The target is a DUF1484 domain-containing protein from Cupriavidus.

Target sequence: MQSNTPAPQEPTLSQKAQLAENLAKVDRAQARPHAKAAPPPPSKAVTLEEQILEATNDILRVSAGLQSFLTLLDLQSDTIPQGIGLHALLLPLKQQLDESADRLQALV

Starting minibinder: SSLVDEVFDANVRLHGPEEARRQRRHFESSLRGASSPRQRRAVETIGRLIIAVANGDGDGVNRHLARMFALA

All structures and binding effects here are computed predictions, presumably reasonable but not measured.

## Round 1: A42L

Relative to the starting design, would A42L be expected to raise or lower binding? Raise it greatly, most likely. In binder helix 3, Ala42 has no steady contact, whereas leucine reaches the target's Phe69 and Leu86, and the pose shifts. The longer side chain probably covers a hydrophobic patch. This variant becomes the template, the best design so far, on which further mutations are made.

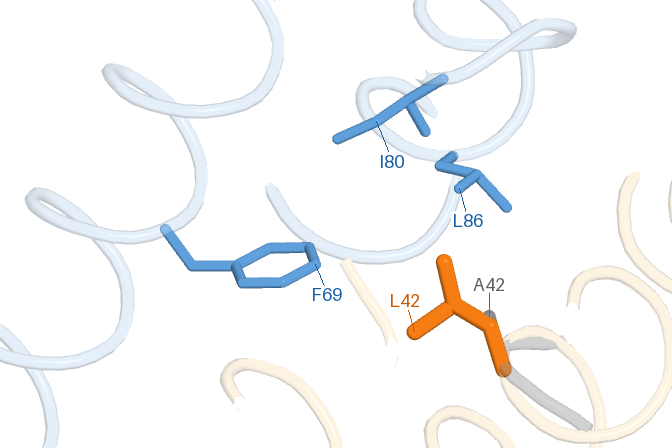
A42L near target Phe69, Ile80 and Leu86, with the old side chain gray, the new one orange and target residues blue. Throughout, dashed lines are the polar contacts of just the one model drawn; the text counts only contacts that most of the models share.

## Round 2: V53K, D57A, F69W

Does the V53K, D57A, F69W variant bind less well than the template? Yes, far less well in the prediction, so the template stays. Binder Lys53 keeps valine's contact with target Leu93 and adds Leu97, while loop position 57 still has no steady partner. Binder Trp69 retains target Ser68, Phe69 and Leu72 and adds Leu19 and Leu23. Placing a charge among leucines may outweigh the added contacts, but no mutation is tested alone.

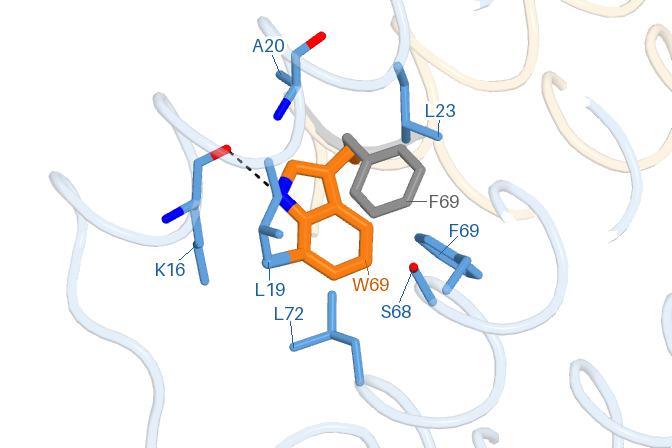
F69W near target Leu19, Leu23, Ser68, Phe69 and Leu72.

## Round 3: M68Q

What does M68Q do to predicted affinity? It lowers it sharply and is dropped. Met68, in binder helix 4, lies against target Phe69 and Leu90. Glutamine keeps only Phe69, and the binder shifts. Its polar amide probably suits this oily surface poorly.

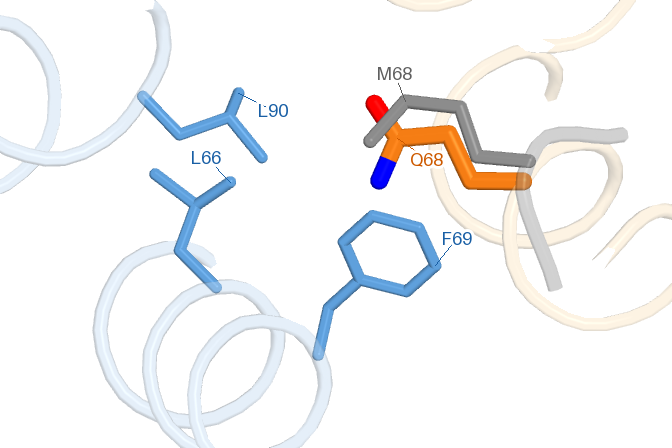
M68Q near target Leu66, Phe69 and Leu90.

## Round 4: L14N, S35M, Q39M

Would L14N, S35M and Q39M together be expected to raise or lower binding? Lower it greatly, most likely, and none is kept. In the template, these binder residues only graze the target: Leu14 at Leu93 and Gln96, Ser35 at Pro81, and Gln39 along Thr79 to Gln82. The variant cannot be placed reliably on the target, so its contacts cannot explain the loss.

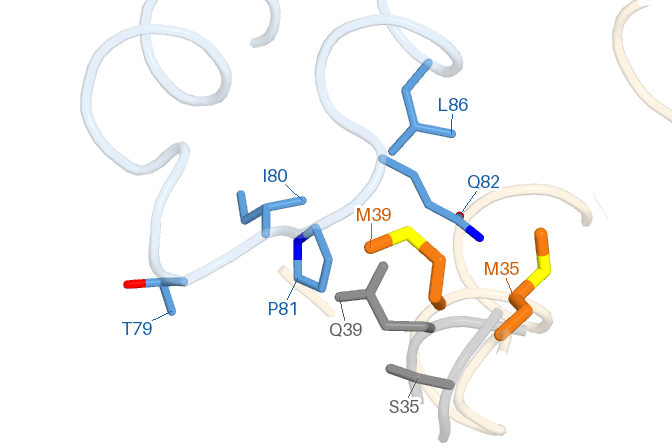
Q39M and S35M near target Thr79, Ile80, Pro81 and Gln82.

## Round 5: D59P

Does the D59P variant bind less well than the template? No, it is predicted to bind about as well. Neither aspartate nor proline at this site in binder helix 4 engages the target steadily, which may explain the tolerance. The template keeps Asp59.

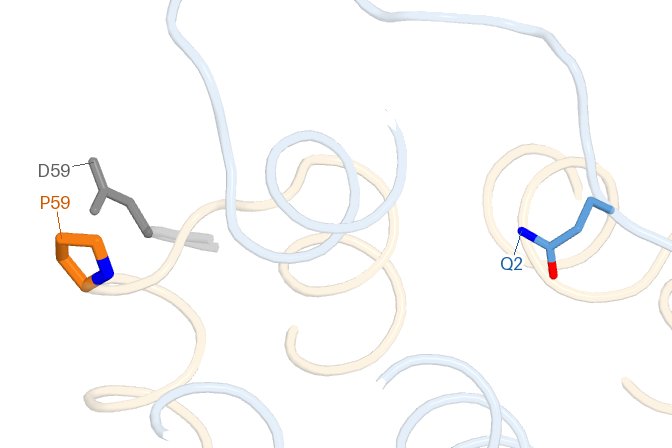
D59P with target Gln2.

## Round 6: S30K

What does S30K do to modelled affinity? It lowers it, so serine stays. Ser30, in binder helix 2, brushes target Gln82, Gly85, Leu86 and Leu89. Lysine rests on Gly85, while binder Gln23 loses its packing against target Leu89. A charged group may be unwelcome beside these leucines.

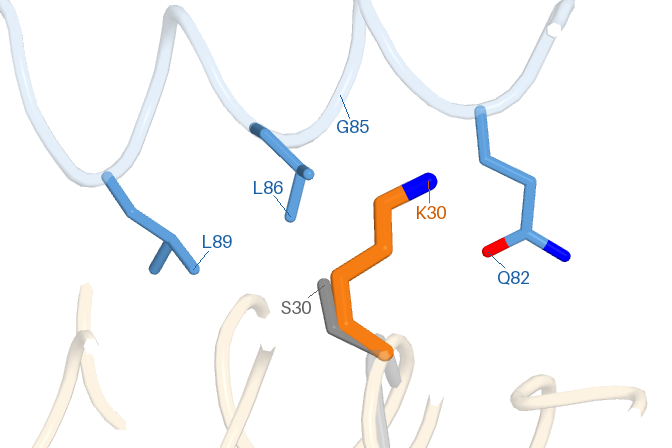
S30K near target Gln82, Gly85, Leu86 and Leu89.

## Round 7: M68A

Would M68A be expected to raise or lower binding? Lower it, most likely, so methionine stays. Alanine keeps target Phe69 but loses Leu90. Other contacts rearrange, with some gains, but binder Ile46 loses target Leu89 and binder Leu49 loses target Leu93. Taken with M68Q, this suggests that position 68 needs both reach and nonpolar character.

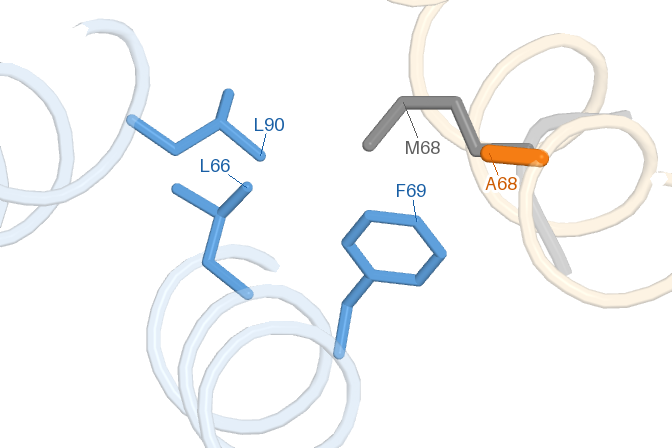
M68A near target Leu66, Phe69 and Leu90.

## Round 8: L49V

Does the L49V variant bind less well than the template? Yes, according to the prediction, and it is set aside. Leu49, in binder helix 3, sits against target Leu93, which valine scarcely reaches. Binder Met68 also loses target Leu90. Valine is hydrophobic but apparently too short.

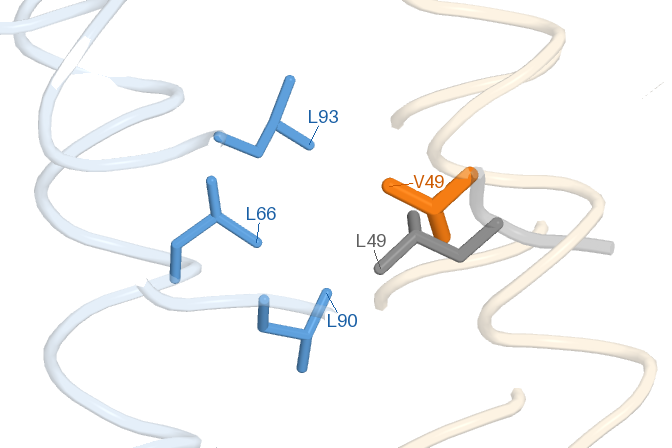
L49V near target Leu66, Leu90 and Leu93.

## Round 9: F69H

What does F69H do to computed affinity? It lowers it and is not kept. The binder's Phe69, in helix 4, meets Ser68, Leu72 and the target's own Phe69. Histidine only skims the last two. The smaller, more polar ring probably covers this patch less well, even though binder Leu65 gains target Leu66.

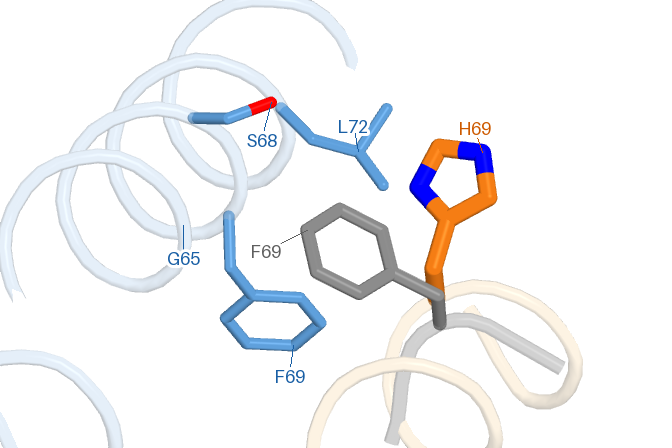
F69H near target Gly65, Ser68, Phe69 and Leu72.

## Round 10: V61A

Relative to the template, would V61A be expected to raise or lower binding? Raise it, most likely, and the template takes it on. Both side chains contact target Val62 from binder helix 4. With alanine, binder Leu65 also reaches Val62, binder Val53 reaches target Leu97, and binder Gln39 hydrogen bonds to target Gln82, although binder Leu42 loses target Phe69. The smaller residue may let the helices settle closer.

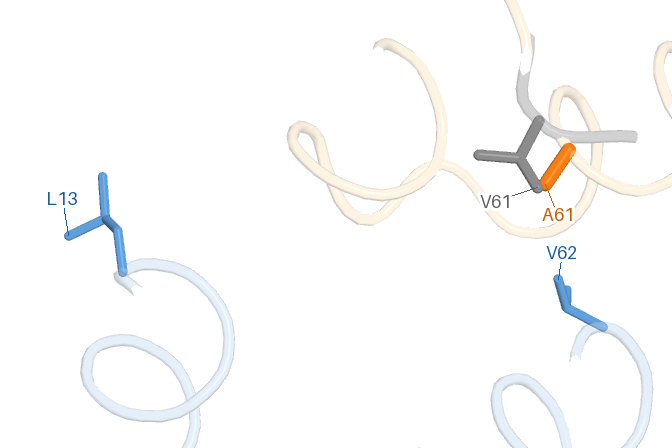
V61A near target Leu13 and Val62.

## Round 11: R13W

Does the R13W variant bind less well than the template? No, about as well in the model. Arg13, in binder helix 1, has no steady contact, and tryptophan merely grazes target Arg28 and Arg32, probably burying too little surface to matter. Arginine stays.

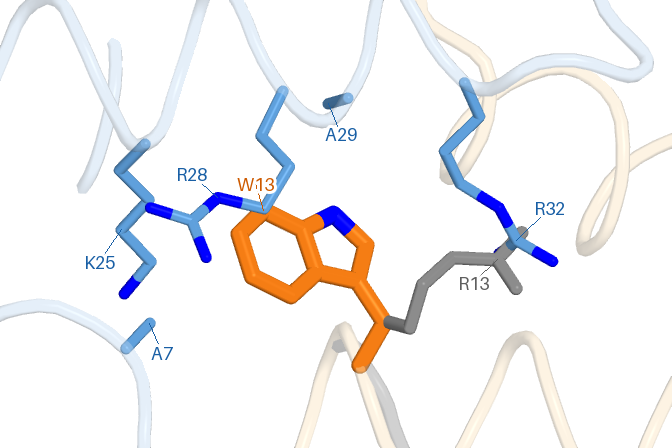
R13W near target Lys25, Arg28 and Arg32.

## Round 12: H15L

What does H15L do to predicted affinity? It leaves it about unchanged, and histidine stays. From binder helix 1, either residue lies against target Pro92 and Gln96, so this contact seems not to require a ring. Binder Gln39 loses its hydrogen bond to target Gln82 at little apparent cost.

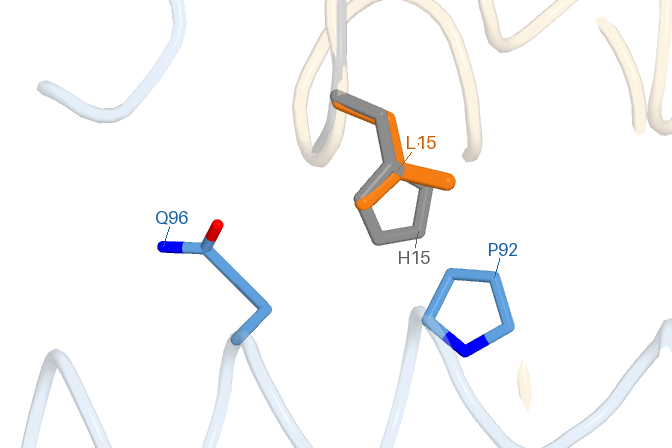
H15L near target Pro92 and Gln96.

## Round 13: A61I

Would A61I be expected to raise or lower binding? Lower it, most likely, so it is dropped. Isoleucine still meets target Val62, but the pose moves. Binder Leu42 regains target Phe69, while binder Leu65 loses target Val62 and binder Gln39 loses its hydrogen bond to the target's Pro81 backbone. Like valine, this branched residue may prop the helices apart.

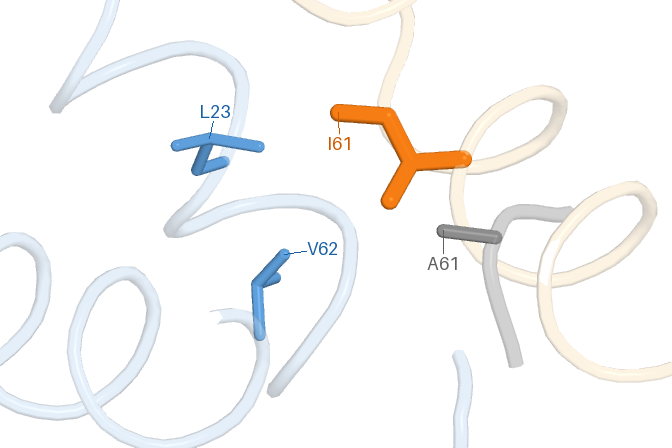
A61I near target Leu23 and Val62.

## Round 14: A61G

Does the A61G variant bind less well than the template? Yes, its predicted binding is weaker, so alanine stays. Glycine gives up the contact with target Val62, and binder Gln39 loses its hydrogen bond to target Gln82. Some side chain seems necessary here, and glycine may also loosen the helix.

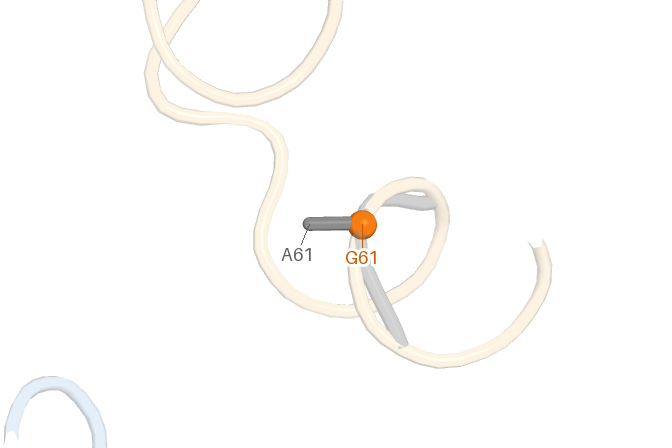
A61G, with no target residue close enough to be drawn.

## Round 15: S30L, N55I, G58A

What do S30L, N55I and G58A do to modelled affinity? They raise it, and all enter the template. Binder Leu30 keeps serine's backbone hydrogen bond to target Gln82 and adds packing against Gln82, Gly85, Leu86 and Leu89. Binder Ile55 brushes target Thr12, where asparagine had no steady contact. Binder position 58 trades a faint touch on target Val62 for packing against target Asp58.

Elsewhere, binder His26 hydrogen bonds to the target's Gly85 backbone and binder Ile50 reaches target Leu89, while binder Gln23 loses target Ala88 and Leu89. Leucine plausibly suits this nonpolar patch better than serine or lysine, but the gain cannot be assigned to one mutation.

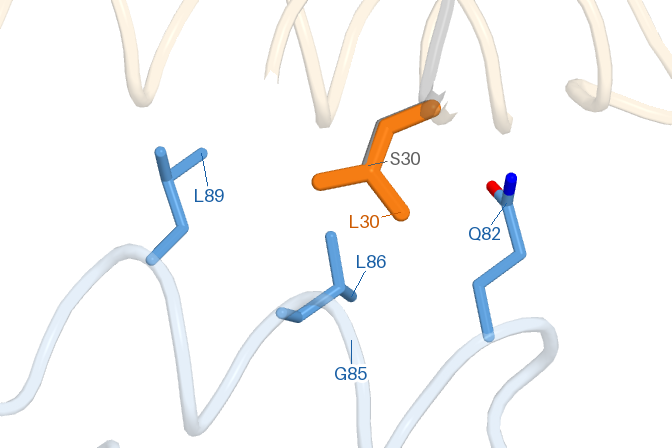
S30L near target Gln82, Gly85, Leu86 and Leu89.

## Round 16: A72T

Would A72T be expected to raise or lower binding? Neither; it would likely leave it about unchanged. The binder's last residue leans on target Phe69 either way, and threonine appears to add little. Alanine stays.

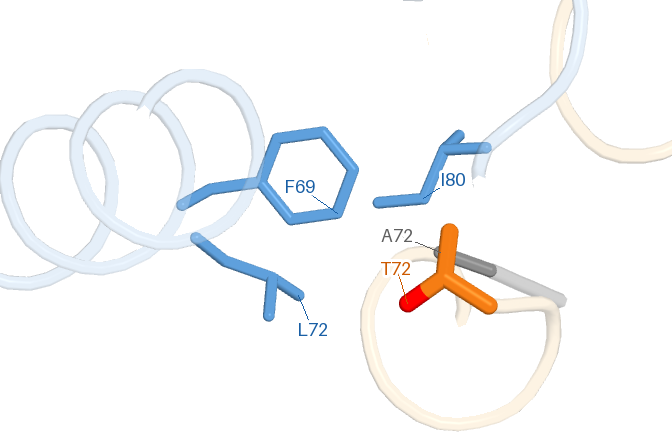
A72T near target Phe69, Leu72 and Ile80.

## Round 17: L14V, A61S, F69V

Does the L14V, A61S, F69V variant bind less well than the template? No, it is predicted to bind about as well, and the template stands. Binder Val14 firms up a faint contact with target Gln96, and binder Ser61 keeps target Val62. Binder Val69 loses target Ser68 and Leu72 and only skims Phe69, and binder Gln39 loses its hydrogen bond to target Gln82. Gains and losses may cancel, or each may be small.

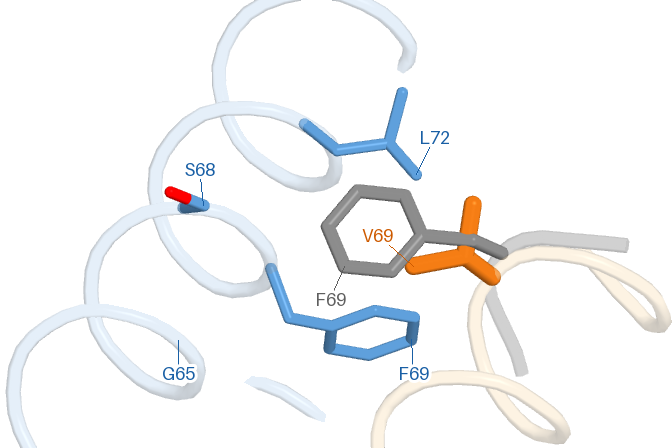
F69V near target Gly65, Ser68, Phe69 and Leu72.

## What the target wants

The best design comes from round 15. It carries S30L, A42L, N55I, G58A and V61A, and is predicted to bind far better than the start, with a confidently modelled interface.

Final sequence: SSLVDEVFDANVRLHGPEEARRQRRHFESLLRGASSPRQRRLVETIGRLIIAVAIGDADGANRHLARMFALA

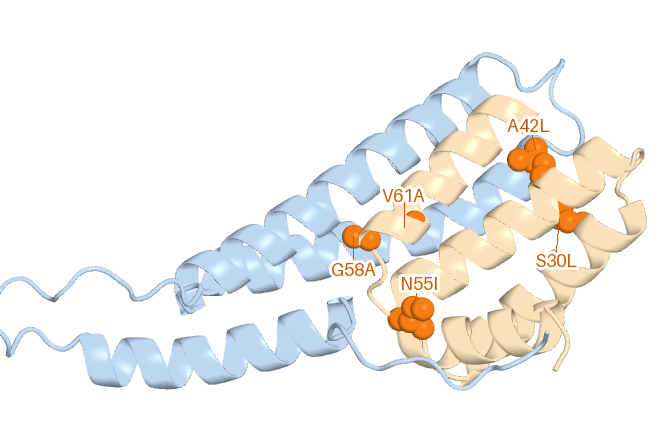
The final complex, with the target pale blue, the binder pale orange and side chains that differ from the start as orange spheres.

The predictions favor nonpolar cover over the target's Phe69 and its run of Leu86, Leu89, Leu90, Leu93 and Leu97. Binder Phe27, Leu30, Leu42, Ile46, Leu49, Ile50, Val53 and Met68 supply it, and single mutations support long hydrophobic side chains at 42, 49 and 68. At binder position 69, phenylalanine is favored over histidine, though valine is tolerated alongside other mutations. Position 61, facing target Val62, does best with a small side chain: alanine outranks glycine, valine and isoleucine. Binder His26 and Gln39 add hydrogen bonds to target Gly85, Pro81 and Gln82, while the changes tried at binder positions 13, 15, 59 and 72 matter little.

The predictions argue against shortening binder residues 49 or 68, placing polar groups at 68 or 69, adding bulk at 61, and putting lysine at 30 or, less certainly, 53.